Fitting a Minibinder to a Polyketide Cyclase

A surface rich in alanine and glycine offers a binder little to grip, because close contact depends on meeting small methyl groups and exposed backbone. The site considered here, on a polyketide cyclase from Thermoleophilia, mixes such residues with larger hydrophobic side chains and a few polar ones. All structures and binding outcomes described below are computed, and none has been measured.

Target sequence: MRTFTAHTTVKGRHEDVFVTLIDPDCIRRWSPVDFEVEHLDGERLEAGGQARVVGRLAGLRVGFDVDVVEADGERLTLVAAGPIDLDVGYRVAPAGDGSEITASVSVRRASGFSGRVLAGATDALLAGGALEAALGRIARHAEDTEFALAC

Starting binder, 82 residues: NFPPGMSGAEQREALRLRPIREARIAVILEEVEAVPADEVSEEQLLGQLSWIQRTGIETETAQAAMARIRELLVEVRALRAQ

Predicted starting complex, target first:
């Protein structure tokens, strides 16, 4: 199991930045992949809540059952189960006049052909800096008045 | 090589994504070389083939992956006919 981490800073209050991580409409705007949310407890990711997310990745139809472990305004912790099992964490804190974001992703295991393709592709992307790039997209989203208003 | 009507911003995004897509194709090749025909479905293989084709990447790795997928499709279809 490998864990990838990334860190960035962003202009904006940490409370507003945290909202961009838990609101599905905001997530679709900064996410590099498209997913359909088939089910979500409540309107946003909330501790103890569940979601089901389905999409097509690299030509494979994949679904994930997501459990939200923490969502307390500073920490977001998700466990996703599907063709691959993922642990995802975000931490948002004040930093100077803005905020800082730390993200982590662990791929725990892979199941079947779809799982092996996804796990190998995910490891390659994360080793190539995809998590840092995703944090950059989040930061630009939070700082761009036009995108912030749309969330 | 870009589809008609693609904006400049979309073209830059496609170029940015090319190394990522090439890495995914390399993983696909590794997996289709190893997978038994009774552990993969026609839907999975057709999806993979179509996706590689849509990237427009014509590297040796991409061509090998597509060739192996086509061989597997024949085997999978033969198993379904039994």
């Amino acid at each position: 199991m490998r864990t990838f981490t990334a860190h960035t800073t962003v202009k904006g209050r940490h409370e507003d930045v945290f909202v961009t991580l838990i609101d599905p409409d905001c997530i679709r705007r900064w996410s590099p992949v498209d997913f359909e949310v088939e089910h979500l407890d409540g309107e946003r990711l909330e501790a103890g809540g569940q979601a089901r997310v389905v999409g097509r990745l690299a030509g494979l139809r994949v679904g994930f059952d997501v459990d939200v472990v923490e969502a307390d305004g500073e920490r977001l912790t998700l466990v996703a189960a599907g063709p691959i099992d993922l642990d995802v964490g975000y931490r948002v804190a004040p930093a100077g006049d803005g905020s800082e974001i730390t993200a982590s992703v662990s791929v725990r295991r892979a199941s079947g052909f779809s799982g092996r393709v996804l796990a190998g592709a995910t490891d390659a992307l994360l080793a190539g800096g995809a998590l840092e790039a995703a944090l950059g997209r989040i930061a630009r989203h939070a700082e761009d008045t036009e995108f912030a208003l749309a969330c | 090589n870009f589809p008609p009507g693609m904006s400049g911003a979309e073209q830059r995004e496609a170029l940015r994504l090319r190394p990522i897509r090439e890495a995914r194709i390399a993983v696909i090749l590794e997996e289709v070389e190893a997978v038994p025909a009774d552990e993969v479905s026609e839907e999975q293989l057709l999806g993979q083939l179509s996706w590689i084709q849509r990237t427009g990447i014509e590297t040796e790795t991409a061509q090998a992956a597509m060739a192996r997928i086509r061989e597997l499709l024949v085997e999978v279809r033969a198993l379904r006919a039994q």

The binder's first helix lays Ile20, Arg24, Val27 and Glu31 along a helical stretch of the target from Phe113 to Leu125. Its second helix meets the target's Ala58, Gly59 and Leu60. Each candidate is made from the best design so far and compared with it.

1. The first candidate has glutamine in place of Glu31, which touches the target's Phe113, Arg116 and Val117 and forms a salt bridge with the arginine. What this change produces, in the prediction, is weaker binding, and it is dropped. The model cannot place the candidate reliably on the target. Glutamine has nearly the shape of glutamate, so the missing charge opposite Arg116 is the probable cause.

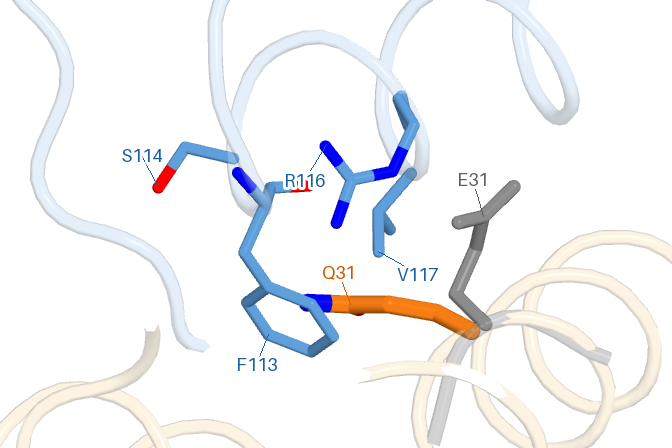
Glutamine (orange) in place of Glu31 (gray), overlaid on the earlier pose, with target Phe113, Ser114, Arg116 and Val117 in blue. Here and below, any dashes link polar atoms that lie close in one sampled model; the text counts only contacts that most of the models share.

2. Next comes phenylalanine in place of Val27, which rests against the target's Val117 and Gly120. Checked in silico, this looks like a downgrade, and valine stays. No dependable binding geometry emerges, but a ring is plausibly too bulky where the helices approach so closely.

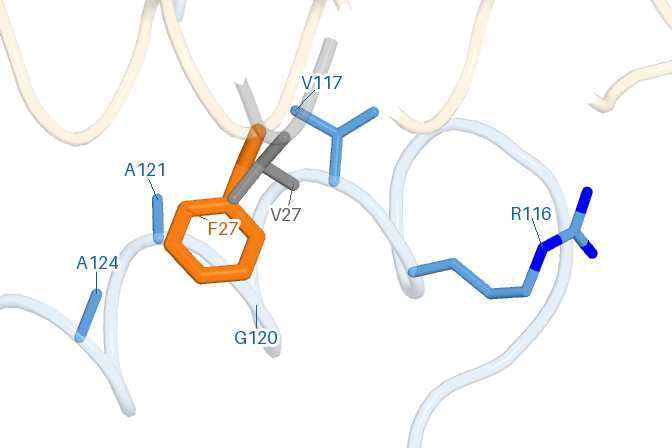
Phenylalanine in place of Val27, near target Val117, Gly120 and Ala121.

3. This candidate has isoleucine in place of Ala23, a first-helix residue that only grazes the target's Ala124. The predicted effect is that binding gets stronger, and the change is carried forward. Ile23 reaches the target's Leu125, although the binder's Arg24 loses contact with Ala121. The larger side chain probably covers hydrophobic surface that a methyl group cannot reach.

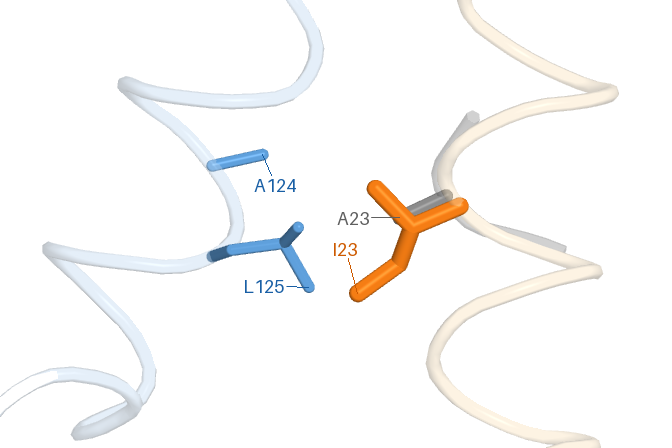
Isoleucine in place of Ala23, with target Ala124 and Leu125.

4. On the second helix, threonine goes in place of Gln44, which lies against the target's Leu60 and Phe113 and hydrogen-bonds to Ser114. The change is expected to disfavor complex formation strongly and is set aside. Its new contacts are uncertain. Threonine can form hydrogen bonds, but is presumably too short to do the work of glutamine here.

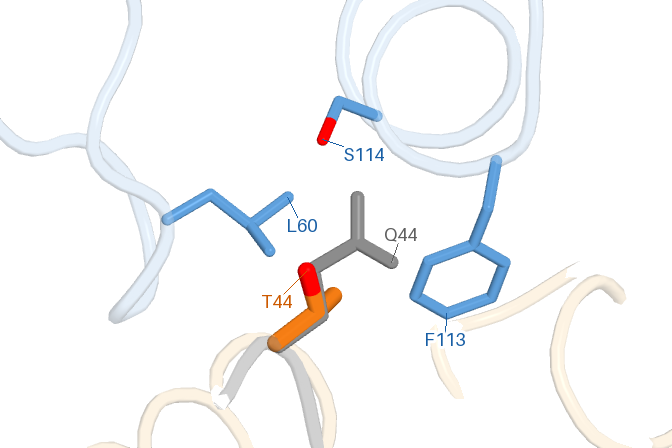
Threonine in place of Gln44, overlaid on the earlier pose, with target Leu60, Phe113 and Ser114.

5. Farther along that helix, valine goes in place of Trp51, whose ring covers the target's loop residues Ala58 and Gly59. Computed affinity turns out far lower, so tryptophan stays. The model settles on no trustworthy complex. A small, branched side chain seems a poor substitute for a broad, flat ring over this nearly bare backbone.

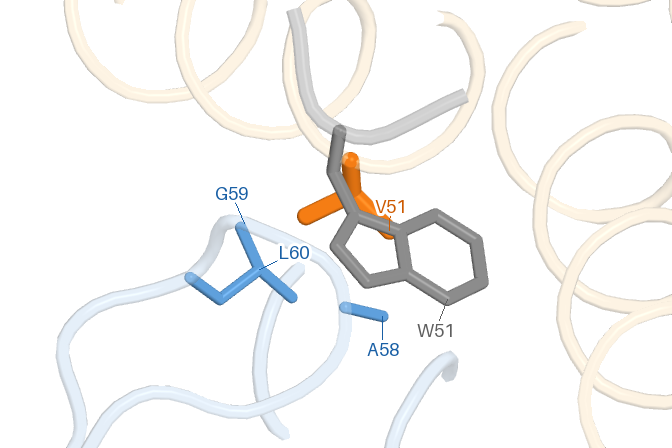
Valine in place of Trp51, overlaid on the earlier pose, with target Ala58, Gly59 and Leu60.

6. The next change is leucine in place of Gln48, a second-helix residue touching the target's Leu60 and Phe113. What it produces is tighter modelled binding, and it joins Ile23 in the best design so far. Leucine touches the same partners. The gain probably comes from setting a hydrocarbon against these nonpolar side chains, which avoids the cost of stripping water from an amide.

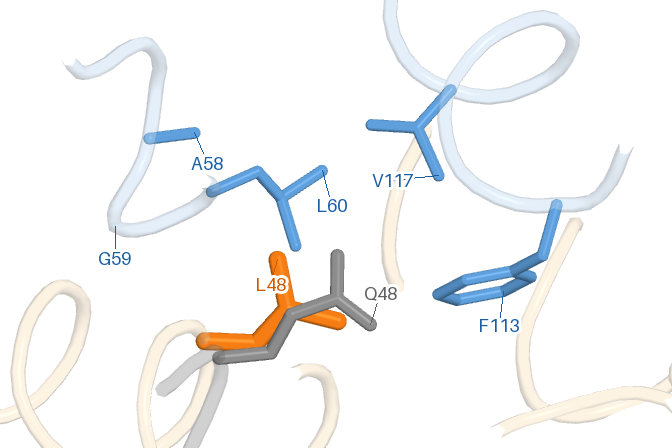
Leucine in place of Gln48, with target Ala58, Leu60, Phe113 and Val117.

7. This candidate combines alanine in place of Gln44 with phenylalanine in place of Trp51. The glutamine meets the target's Leu60, Phe113 and Ser114, and the tryptophan meets Ala58 and Gly59. In silico, the pair looks like a severe downgrade, and neither change is kept. The bound arrangement is unresolved. Both side chains shrink, and alanine cannot supply the hydrogen bond to Ser114, but this candidate alone cannot apportion the loss.

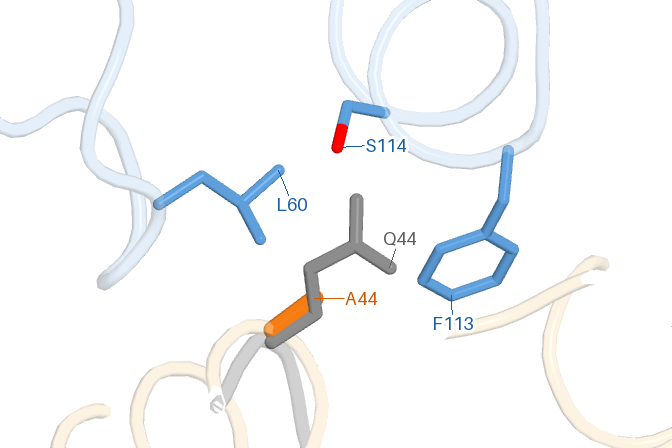
Alanine in place of Gln44, with target Leu60, Phe113 and Ser114.

8. Histidine is tried in place of Glu31, the salt-bridge partner of the target's Arg116 and a neighbor of Phe113 and Val117. The expected effect is that binding gets weaker, and glutamate remains. His31 still touches Arg116 and Val117, but loses the salt bridge and the Phe113 contact. Histidine is mostly neutral, so this result, like the one for glutamine, suggests that the negative charge matters.

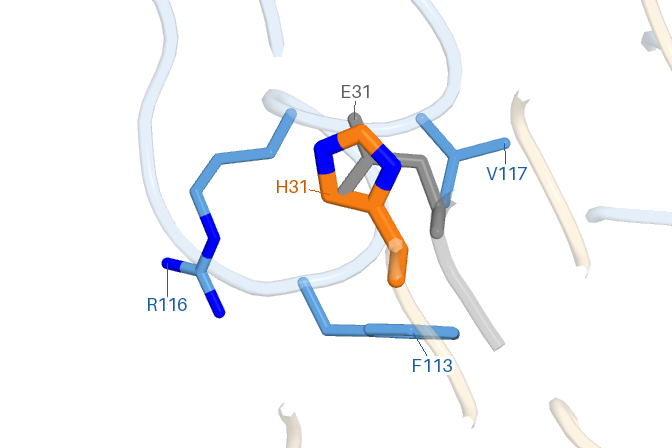
Histidine in place of Glu31, with target Phe113, Arg116 and Val117.

9. Aspartate in place of Glu13 is paired with tyrosine in place of Leu48. Glu13, on the first helix, makes no consistent contact, whereas Leu48 sits against the target's Leu60 and Phe113. The pair is predicted to disfavor complex formation greatly and is discarded. No reliable structure of the complex results. Crowding by the larger, more polar tyrosine is the likelier explanation, though the changes are not tested separately.

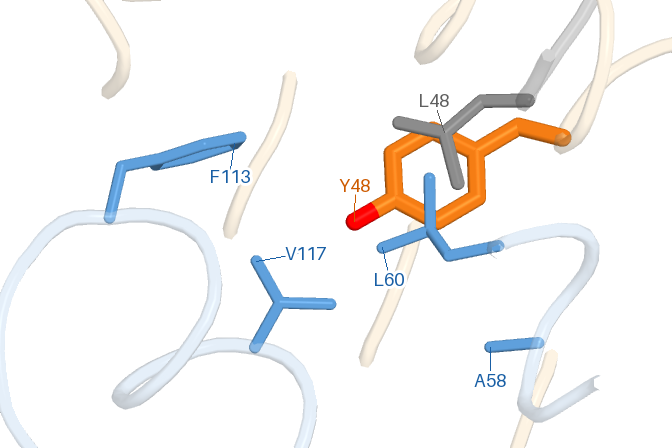
Tyrosine in place of Leu48, with target Ala58, Leu60, Phe113 and Val117.

10. Phenylalanine now goes in place of Trp51 on its own, over the target's Ala58 and Gly59. Predicted affinity turns out lower, and tryptophan is retained. Phe51 touches Ala58 but not Gly59, and the binder's Val27 loses a contact with the target's Ala121. The smaller ring apparently covers too little of the loop. The loss is milder than in candidate 7, which suggests that Ala44 adds to the damage there.

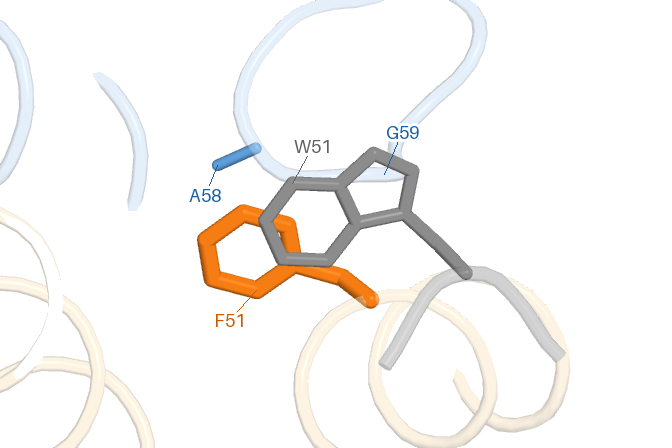
Phenylalanine in place of Trp51, with target Ala58 and Gly59.

11. The first helix receives arginine in place of Pro19 and serine in place of Val27. The proline has no lasting contact, while the valine touches the target's Val117, Gly120 and Ala121. What the pair produces is tighter predicted binding, and both changes are carried forward. Arg19 finds no regular partner, but Ser27 touches Ala121 and hydrogen-bonds to the backbone of Val117 and Ala121. A small hydroxyl side chain may suit this close approach, and removing proline may steady the helix. Neither change can be credited alone.

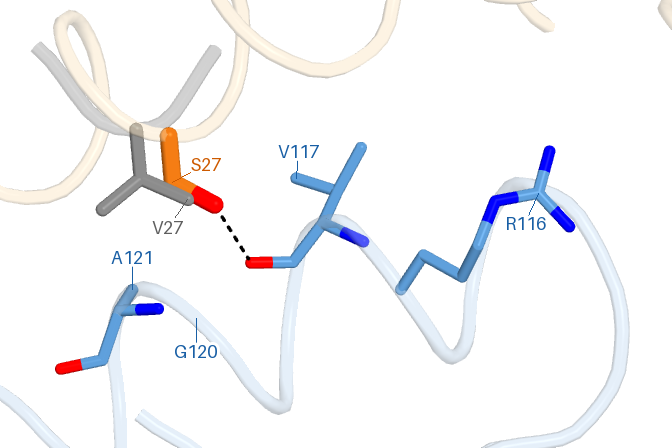
Serine in place of Val27, with target Val117, Gly120 and Ala121.

12. This candidate has alanine in place of Glu43, a second-helix residue that forms a salt bridge with the target's Arg61. Checked computationally, it looks like a major downgrade and is dropped. Ala43 makes no persistent contact, and the binder's Gln44 loses touch with the target's Phe113. The charge pair may help hold the second helix in position.

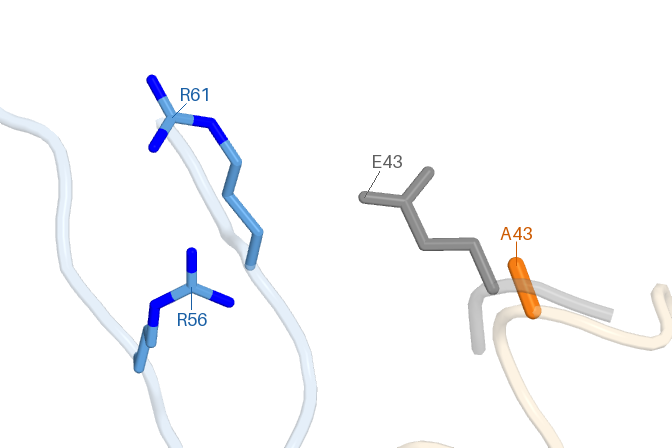
Alanine in place of Glu43, with target Arg56 and Arg61.

13. Leucine is then tried in place of Glu43, the partner of the target's Arg61. The modelled effect is that binding gets much weaker, so glutamate stays. Leu43 also fails to engage the target. Since a larger nonpolar side chain fares poorly too, the position probably depends on charge more than bulk.

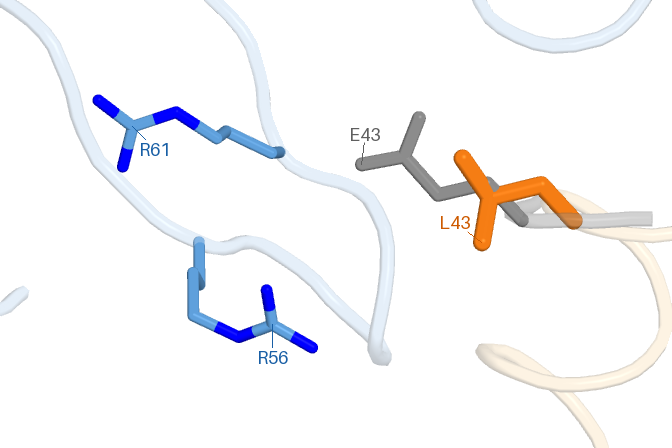
Leucine in place of Glu43, with target Arg56 and Arg61.

14. One turn along, glutamine goes in place of Gly47, which only brushes the target's Ala58 and Gly59. The change is computed to disfavor complex formation sharply, and glycine is kept. Gln47 meets the target's Leu60, and the first helix's contacts shift. The binder's Arg16 hydrogen-bonds to the backbone of Gly128 and its Ile20 gains Ala124 and Gly128, while its Ile23 loses Leu125 and its Ser27 loses the Val117 bond and the packing against Ala121. Glycine may allow a close approach that a long side chain obstructs.

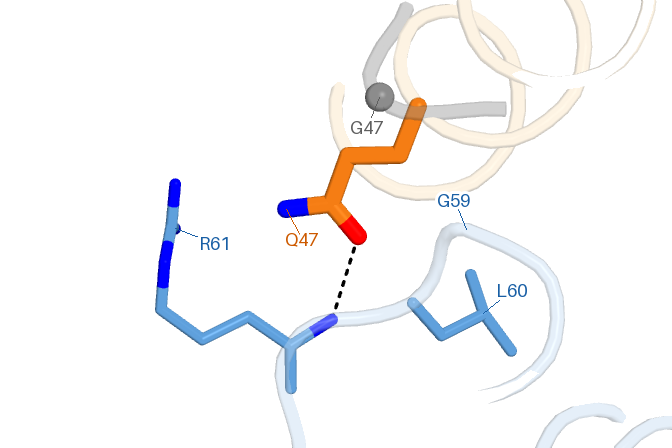
Glutamine in place of Gly47, with target Gly59, Leu60 and Arg61.

15. On the first helix, isoleucine goes in place of Arg24, which at this stage touches the target's Ala121. Modelled affinity turns out higher, and the change is adopted. Ile24 contacts both Ala121 and Ala124, and a compact hydrocarbon probably suits these methyl groups better than a long, charged chain. Contacts at the binder's Arg16, Ile20, Ile23 and Ser27 shift just as in candidate 14, so those shifts alone cannot explain either outcome.

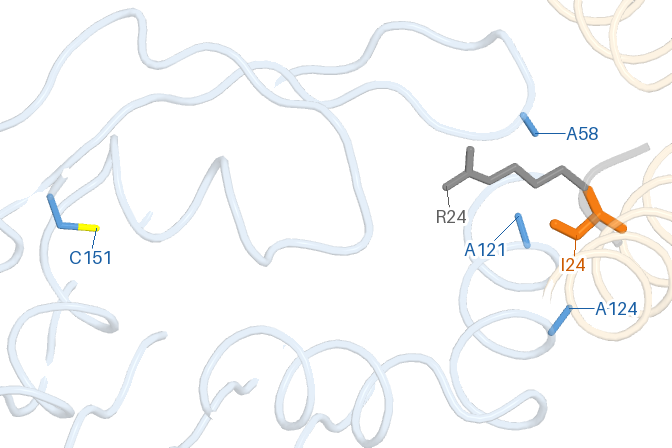
Isoleucine in place of Arg24, with target Ala121 and Ala124.

16. Glutamate in place of Ser41 is combined with tyrosine in place of Trp51. Ser41 lies in a loop without a stable target contact, and Trp51 covers the target's Ala58 and Gly59. What the pair produces is essentially unaltered predicted binding, so the best design so far stands. Tyr51 keeps both contacts, although the binder's Ile24 loses Ala124. Tyrosine may cover the target's loop better than phenylalanine does, but an offsetting effect from Glu41 cannot be excluded.

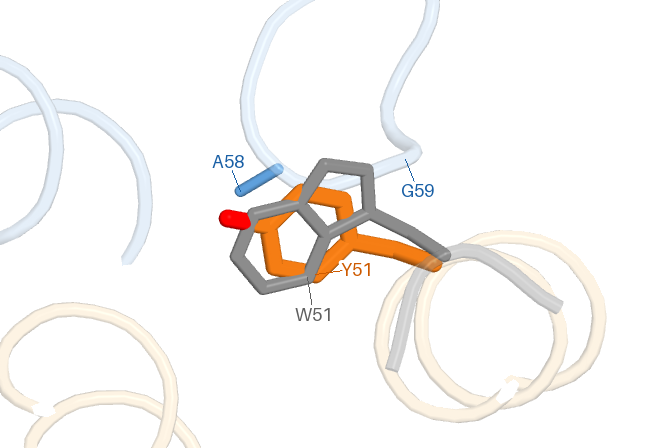
Tyrosine in place of Trp51, with target Ala58 and Gly59.

The best design overall is candidate 15, which carries Arg19, Ile23, Ile24, Ser27 and Leu48. It is predicted to bind far better than the starting design, and its interface is modelled with confidence.

Final sequence: NFPPGMSGAEQREALRLRRIREIIIASILEEVEAVPADEVSEEQLLGLLSWIQRTGIETETAQAAMARIRELLVEVRALRAQ

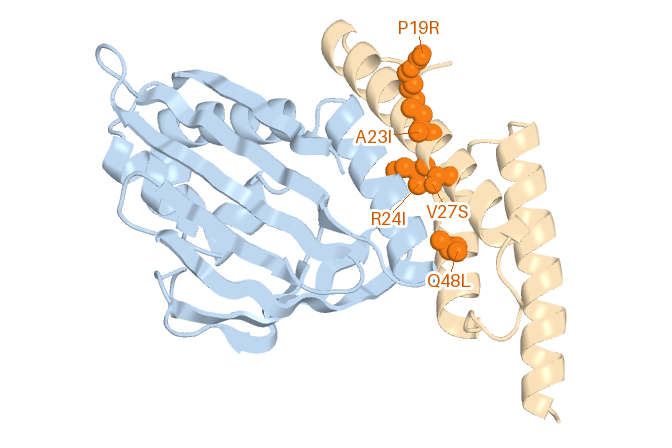
The final complex, with the target pale blue, the binder pale orange and the side chains that differ from the start as orange spheres.

The predictions favor a binder that meets this target's nonpolar surface with aliphatic side chains. In the final model, the binder's Ile20, Ile23 and Ile24 together cover Ala121, Ala124, Leu125 and Gly128, and its Arg16 hydrogen-bonds to the Gly128 backbone. Its Val32, Val35, Val40 and Leu48 gather around Phe113, with Leu48 also reaching Leu60. Position 51 favors a broad aromatic ring over Ala58 and Gly59, either tryptophan or possibly tyrosine.

Among the polar positions, the predictions favor glutamate at 31 and 43, opposite the target's Arg116 and Arg61, although the Glu43 bridge is not among the final model's clear contacts. They also favor glutamine at 44, long enough to reach Ser114. Small residues suit the close approaches: glycine at 47, and serine at 27, which is tested only alongside Arg19 and keeps no clear contact in the final model. The changes to avoid, on this computed evidence, are removing either of those negative charges, shortening Gln44, putting valine or phenylalanine at 51, and adding bulk at 27, 47 or, less certainly, 48.